# Fitting a helical minibinder to a DUF2924 protein

The target surface that this binder covers runs from a helix with exposed alanine, phenylalanine and tryptophan, past a charged loop, to a largely polar patch. It belongs to a DUF2924 domain-containing protein from Bradyrhizobium, and the 93-residue minibinder meets it with two helices.

Target sequence: MRNIPITTDVFAAIWQARKEGEESEDAILRRILGLPAQTAPEVTGGRRGGFYDERSGVHFPEGREIYRTYKGHKVEAVAHLDRWFVRATGQSFHSLHKLSQAINNGKQENAWLNWKYRDPDTGEEHLIDHLRKTQGASES

Starting binder: SMKKEELAYYQRIVFTLKTIKATLKKKLKAAIAKVNELTASGKMTEEASERLAMQITILSRQIIEVDYLLEKPEQEVFMLKEEIKADEEAENN

A model of the two together, with the target as the first chain:
Amino acid sequence: MRNIPITTDVFAAIWQARKEGEESEDAILRRILGLPAQTAPEVTGGRRGGFYDERSGVHFPEGREIYRTYKGHKVEAVAHLDRWFVRATGQSFHSLHKLSQAINNGKQENAWLNWKYRDPDTGEEHLIDHLRKTQGASES
Amino acid sequence: SMKKEELAYYQRIVFTLKTIKATLKKKLKAAIAKVNELTASGKMTEEASERLAMQITILSRQIIEVDYLLEKPEQEVFMLKEEIKADEEAENN
């Protein structure tokens, strides 16, 4: 990690430019400078890898990618250490709901019906709602 | 019903957290505006520079924390509304 001297007006401008889900100056600057996002956030502590949705009981394995098309653009998010990371921007969210709202221009939606995954065993594409139907049935 | 009581509970939490967030955002905007004013006028001192940078850091981290605290209650409000709607539709059939 490098430290650079900057004036307070530059520092203020960096934080003024922050988008929701950016939790550091590095994340903000990477977006502004067009650098690749980092997907390795600080350890959140105590949770198993991937992402666990408490309400549905569904677990997304560590590194599971989900994706959607929004206004003609593919958006990809990765389950990592109990968070969702937007691959292109490095934004992180602690729930499918906030992930989905952030991608949907702030409008709330049912994330289970808007994101897809590809089953690594079959190669088949499904809405993530498929996981509620299969994993919800297997949890008792 | 117990779902409607639970919804009201989470709605109150969301309202409180959003009110706090709005106050934090207002303070952050004011601190940034002060930095810009002092810089443009040439009146920025080392003491003011350090104090304002600290204020911006603290307020930004507080907004990040409030956003984290909002994630579960906002999800509960949305999903409970959907469940209550589905329950009422099923009862009417």

All structures and outcomes here are computed rather than measured, so real binding may differ. Each step makes one or more mutations in the running best, the most favored binder up to that point.

## Step 1: D67E

Q: D67, on binder helix 2, sits near the like charge of target E20. Might you tell me whether D67E weakens predicted binding?

A: It strengthens predicted binding, in fact, and joins the running best. E67 remains near target E20, now touching it, and forms a salt bridge with target R18, probably thanks to its extra reach. Binder K21 also pairs with target E20, while binder E71 loses a hydrogen bond to target H94.

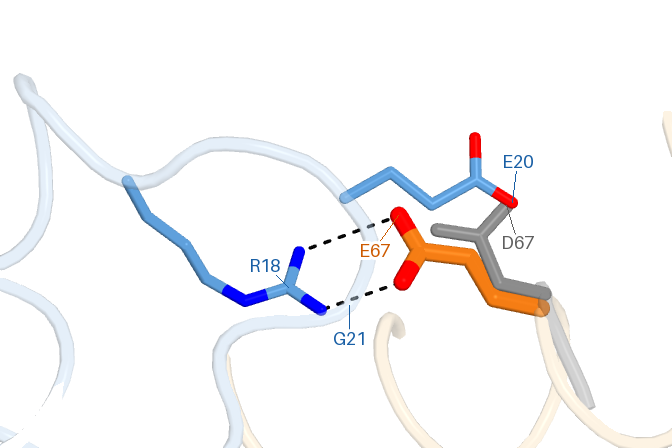
D67E, with the old side chain in gray, the new one in orange, and target R18, E20 and G21 in blue. Throughout, dashed lines are the polar contacts of just the one model drawn; the text goes by what most predictions agree on, which may be fewer bonds.

## Step 2: I56V

Q: I56, on helix 2, rests against target F11, A12 and W15. Which better describes the I56V variant in the predictions, stronger than the running best or weaker?

A: Neither; it is predicted to bind about equally, so I56 stays. Valine reaches the same residues, suggesting that the missing methyl group matters little.

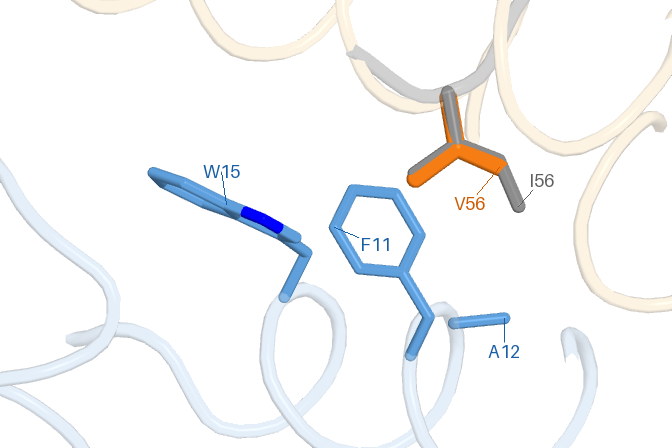
I56V beside target F11, A12 and W15.

## Step 3: I32Y, I64R and M79D

Q: I32, on helix 1, touches target A12 and Q16. On helix 2, I64 meets target W15, R18 and E23, and M79 meets target R55. Should we expect looser binding after I32Y, I64R and M79D?

A: Yes, modelled binding is far looser. The variant has no reliable placement on the target, so contacts cannot explain the loss, and no single mutation can be blamed.

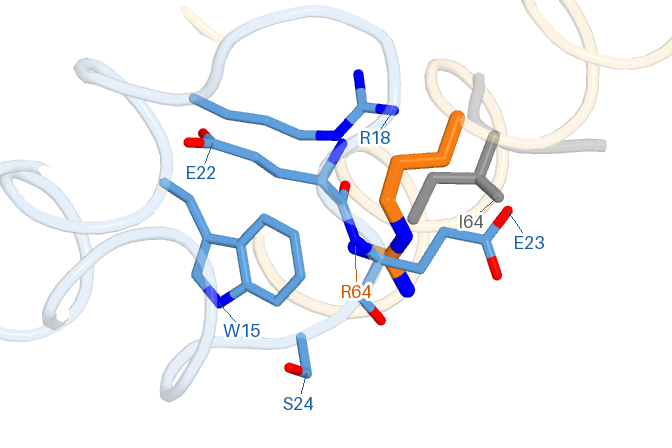
I64R, with the variant laid onto the earlier pose, near target W15, R18 and E23.

## Step 4: S49A

Q: S49, on helix 2, hydrogen-bonds to target T8. I wonder, does S49A make a weaker binder in the model?

A: Not weaker, just about equivalent in the model, and S49 remains. Alanine only grazes target T8, so the hydrogen bond seems dispensable.

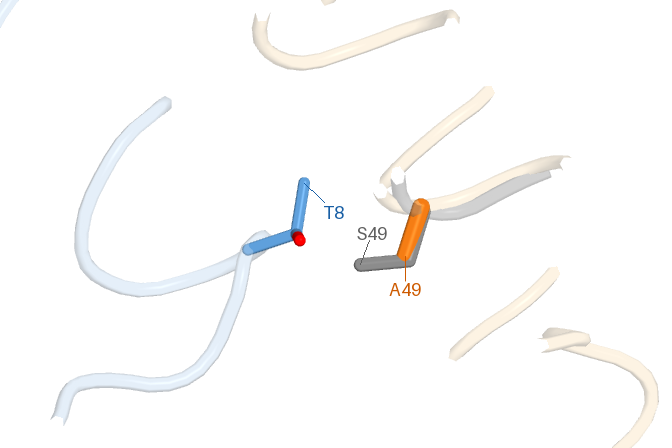
S49A beside target T8.

## Step 5: V35M

Q: V35, on helix 1, nestles against target T8, D9 and A12. Is V35M predicted to be stronger or weaker than the running best?

A: Weaker, by prediction. Methionine keeps target T8 and D9 but loses A12; a long, flexible chain probably fits here less snugly than compact valine.

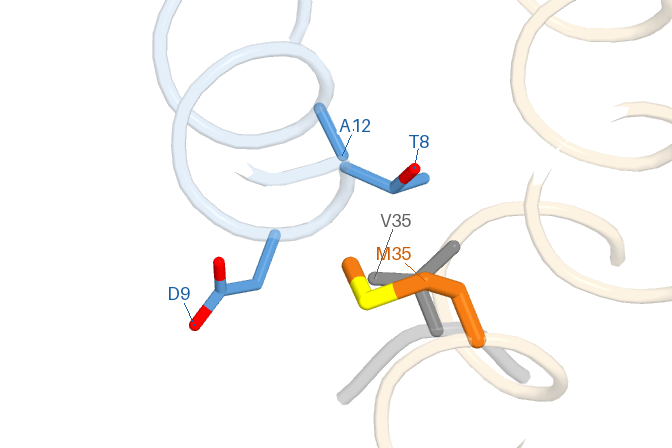
V35M with target T8, D9 and A12.

## Step 6: E67F

Q: Binder E67 pairs with target R18 and touches target E20. Will the modelled grip loosen after E67F?

A: Yes, the modelled grip loosens greatly. Phenylalanine lies against target E20, F93 and K98, but the salt bridge disappears, and binder E71 loses touch with target F93. The ring's packing apparently cannot replace a well-placed charge.

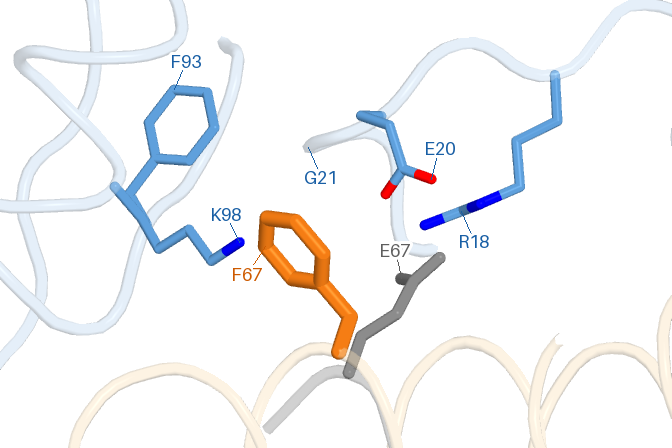
E67F among target R18, E20, F93 and K98.

## Step 7: E74R

Q: E74, on helix 2, forms a salt bridge with target K98. Can you tell me whether E74R lowers predicted affinity?

A: Yes, predicted affinity falls. Arginine pairs with target E20 instead. Binder M79 gains contact with target N110, but binder E71 loses its hold on target F93 and H94, so reversing the charge may disturb its neighbors too.

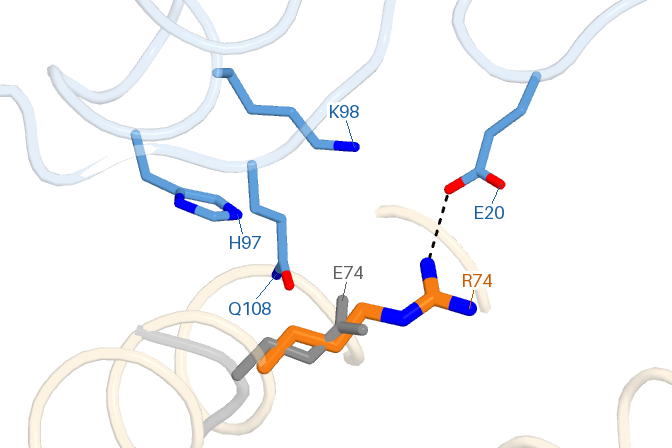
E74R with target E20, H97, K98 and Q108.

## Step 8: A53F, E71L and E83T

Q: Along helix 2, A53 touches target F11 and E83 pairs with target R55. Binder E71 contacts target F93, H94 and K98, and hydrogen-bonds to the target's H94 and S95 backbone and S95 side chain. Would you expect stronger or weaker binding from A53F, E71L and E83T?

A: Much weaker binding is expected. The binder shifts: F53 still meets target F11, but L71 and T83 find no lasting partner, and binder E74 parts from target K98. Lost polar anchors are a plausible cause, though the mutations' effects cannot be separated.

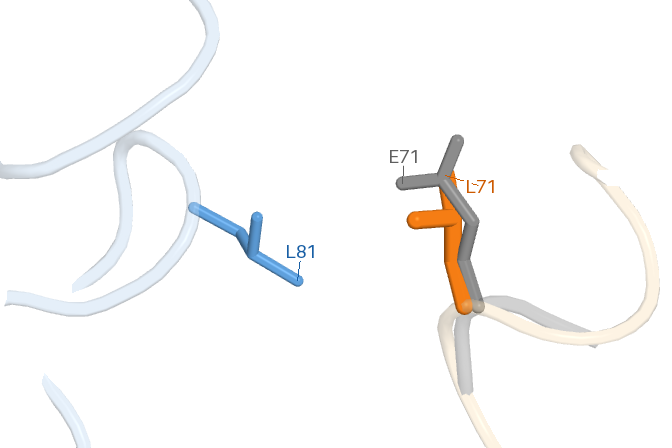
E71L near target L81, with the old binder laid onto the new pose.

## Step 9: E71Q

Q: Binder E71 holds that hydrogen-bond network around target H94 and S95. Will the target be bound less tightly in the model after E71Q?

A: Yes, less tightly, as modelled. Glutamine keeps much of the network but loses target F93 and the bond to the target's S95 backbone. A carboxylate, accepting hydrogen bonds at both oxygens, likely suits this site better than an amide.

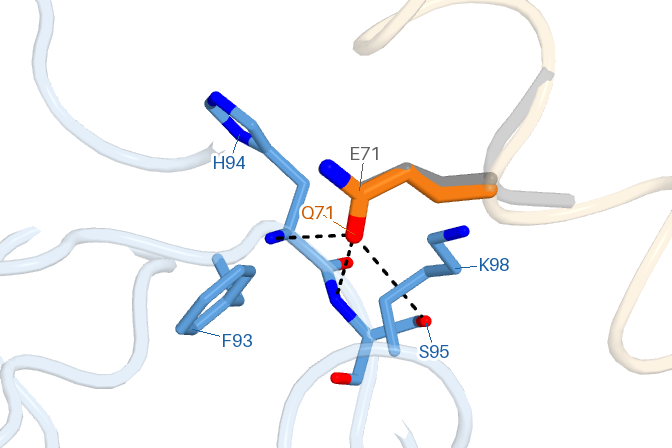
E71Q against target F93, H94, S95 and K98.

## Step 10: M79F

Q: Binder M79 leans on target R55. Might M79F make a weaker predicted binder?

A: A stronger predicted binder, in fact, and the new running best. Phenylalanine keeps target R55 and adds N110 and W112, probably because its broad ring covers more of this surface.

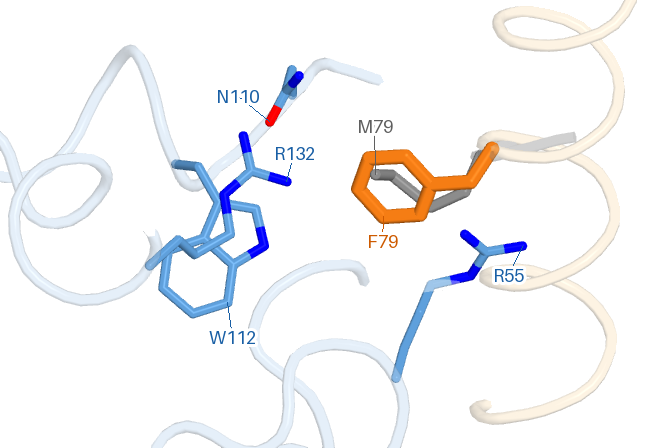
M79F with target R55, N110, W112 and R132.

## Step 11: Y68L, Q75H and E76L

Q: On helix 2, Y68 touches target H94, Q75 touches target H97, and E76 pairs with target R55. Do Y68L, Q75H and E76L give stronger or weaker computed binding?

A: Far weaker computed binding. The binder moves, L68 merely brushes target E23, H75 and L76 make no stable contact, and binder E71 loses target F93 and H94. The original trio may jointly position the helix.

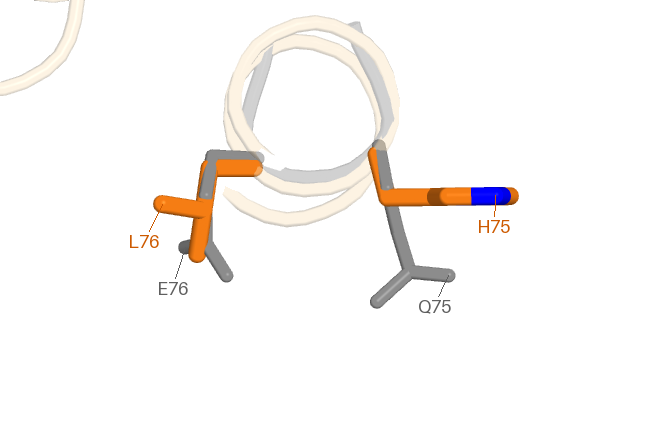
Q75H and E76L, with the old binder laid onto the new pose and no target residue near enough to draw.

## Step 12: F78Y

Q: F78, on helix 2, lies against target H97, Q108, E109 and N110. Is the target expected to be held less tightly after F78Y?

A: No, about equally tightly in the prediction, so F78 stays. Tyrosine preserves those contacts and adds a hydrogen bond to the target's N110 backbone, which perhaps only repays the cost of taking its hydroxyl out of water.

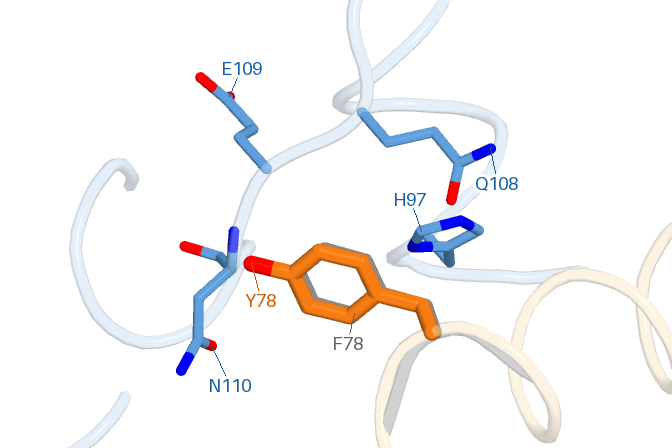
F78Y amid target H97, Q108, E109 and N110.

## Step 13: F79L

Q: Binder F79 spans target R55, N110 and W112. Would you say F79L weakens modelled binding?

A: Yes, modelled binding weakens. Leucine, like methionine earlier, touches only target R55, suggesting that the ring's shape matters beyond simple hydrophobicity.

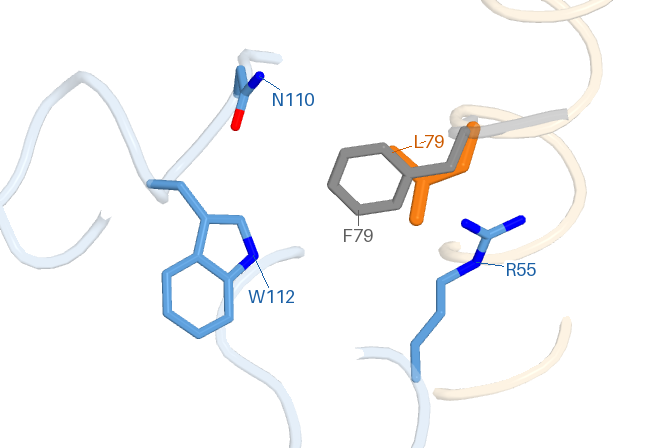
F79L beside target R55, N110 and W112.

## Step 14: F78K

Q: Binder F78 sets its ring against target H97 and the loop from Q108 to N110. Which is the prediction for F78K, stronger or weaker?

A: The prediction is weaker by a wide margin. Lysine holds no consistent contact, and hydrogen bonds vanish between binder R61 and target E23 and between binder E71 and target S95. Since tyrosine is tolerated, an aromatic ring appears to be what counts.

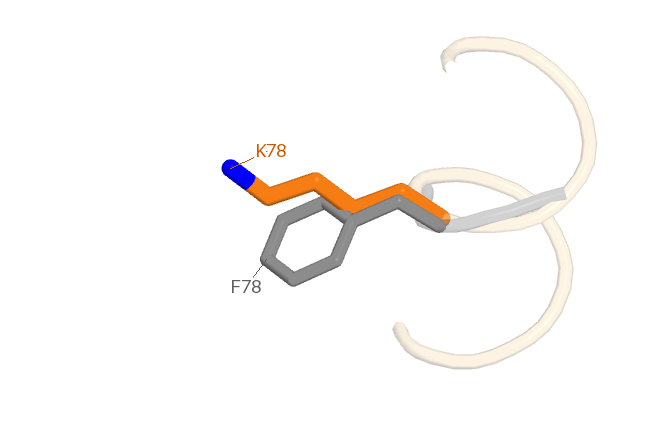
F78K, with the old binder laid onto the new pose and no target residue within drawing range.

## Step 15: K18R, E65F and E82Q

Q: K18 on helix 1 and E65 on helix 2 have no regular target partner, while binder E82 skims target N110. Will computed binding slacken after K18R, E65F and E82Q?

A: Yes, computed binding slackens. Binder R18 just reaches target Q108, F65 finds no partner, and Q82 still skims target N110. These contacts do not explain the decline.

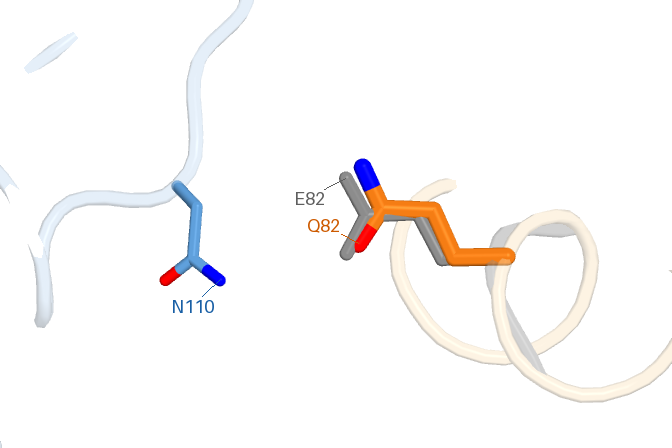
E82Q beside target N110.

## Step 16: Q75K

Q: Binder Q75 rests on target H97. I wonder whether Q75K reduces predicted affinity; does it?

A: Yes, predicted affinity drops sharply, although lysine keeps target H97 and forms salt bridges with target D53 and E54. Binder K72 loses its own bridge to target E54, and binder R61 its bond to the target's E23 backbone. The new charge may compete with existing interactions.

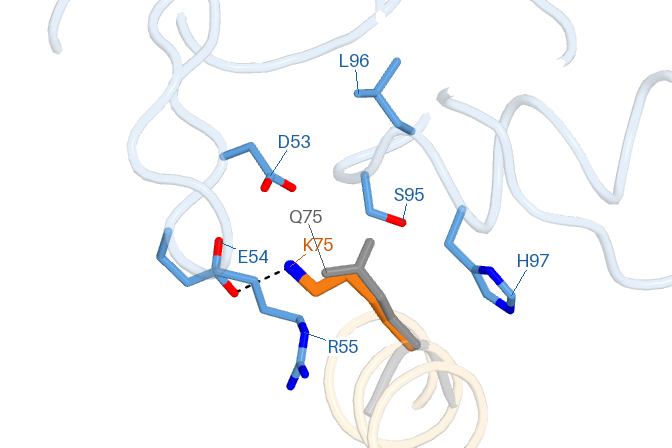
Q75K near target D53, E54, R55 and H97.

## Step 17: I13K, K18R and K72I

Q: I13 and K18, on helix 1, lack lasting target contacts, while K72, on helix 2, pairs with target E54. Are I13K, K18R and K72I expected to give a stronger or a weaker binder?

A: A stronger one is expected, and all three enter the running best. Binder K13 has no stable partner, binder R18 grazes target Q108, and I72 grazes target S95. Binder S49 gains a backbone hydrogen bond to target T8, while F79 loses target W112. The contacts offer no clear explanation, and no mutation earns individual credit.

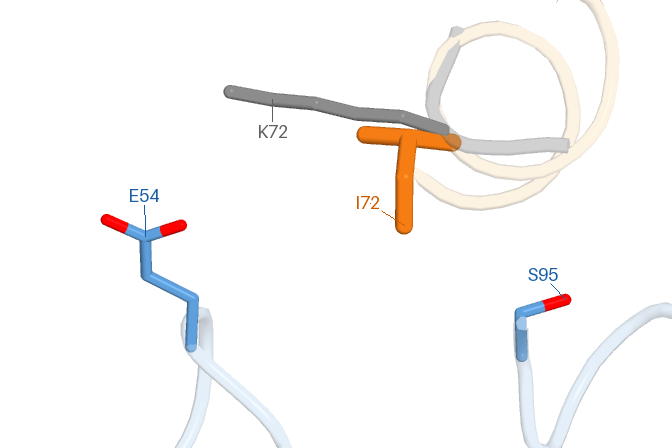
K72I with target E54 and S95.

## Step 18: V35Q

Q: Binder V35 still fits against target T8, D9 and A12. Will predicted binding be looser after V35Q?

A: Yes, far looser, by prediction. Glutamine keeps target T8 and D9 but, like methionine, loses A12, and binder T39 separates from target D9. Extra length probably fits poorly, and polarity may add to the cost.

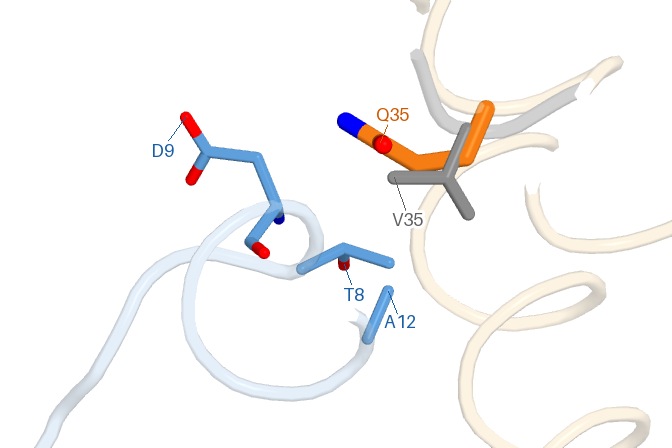
V35Q against target T8, D9 and A12.

## What this target wants from a binder

The overall best design carries I13K, K18R, D67E, K72I and M79F. It is predicted to bind far better than the start, with a confidently modelled interface.

Final binder: SMKKEELAYYQRKVFTLRTIKATLKKKLKAAIAKVNELTASGKMTEEASERLAMQITILSRQIIEVEYLLEIPEQEVFFLKEEIKADEEAENN

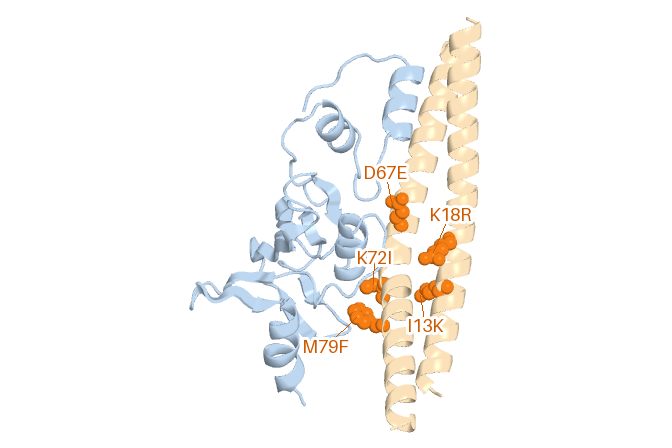
The final complex, with the target pale blue, the binder pale orange, and side chains that differ from the start as orange spheres.

Against the target helix bearing F11, A12 and W15, the predictions favor mostly nonpolar packing from binder I32, V35, A53, I56 and I64. Position 35 prefers compact valine, whereas 56 accepts valine or isoleucine, and 49 accepts serine or alanine.

Further along, they favor binder glutamates: E67 reaching target R18, E71 bonding to target H94 and S95, and E74 pairing with target K98. Binder Y68, E76 and E83 also look worth keeping, though they are only changed in groups. Beside target H97, N110 and R55, they favor aromatic rings, with phenylalanine or tyrosine at binder position 78 and phenylalanine at 79.

The predictions disfavor long side chains at binder position 35, loss of the acids at 67, 71 or 74, lysine at 75, and loss of either ring. A new salt bridge or hydrogen bond is no guarantee of tighter predicted binding, so weigh it against what it displaces.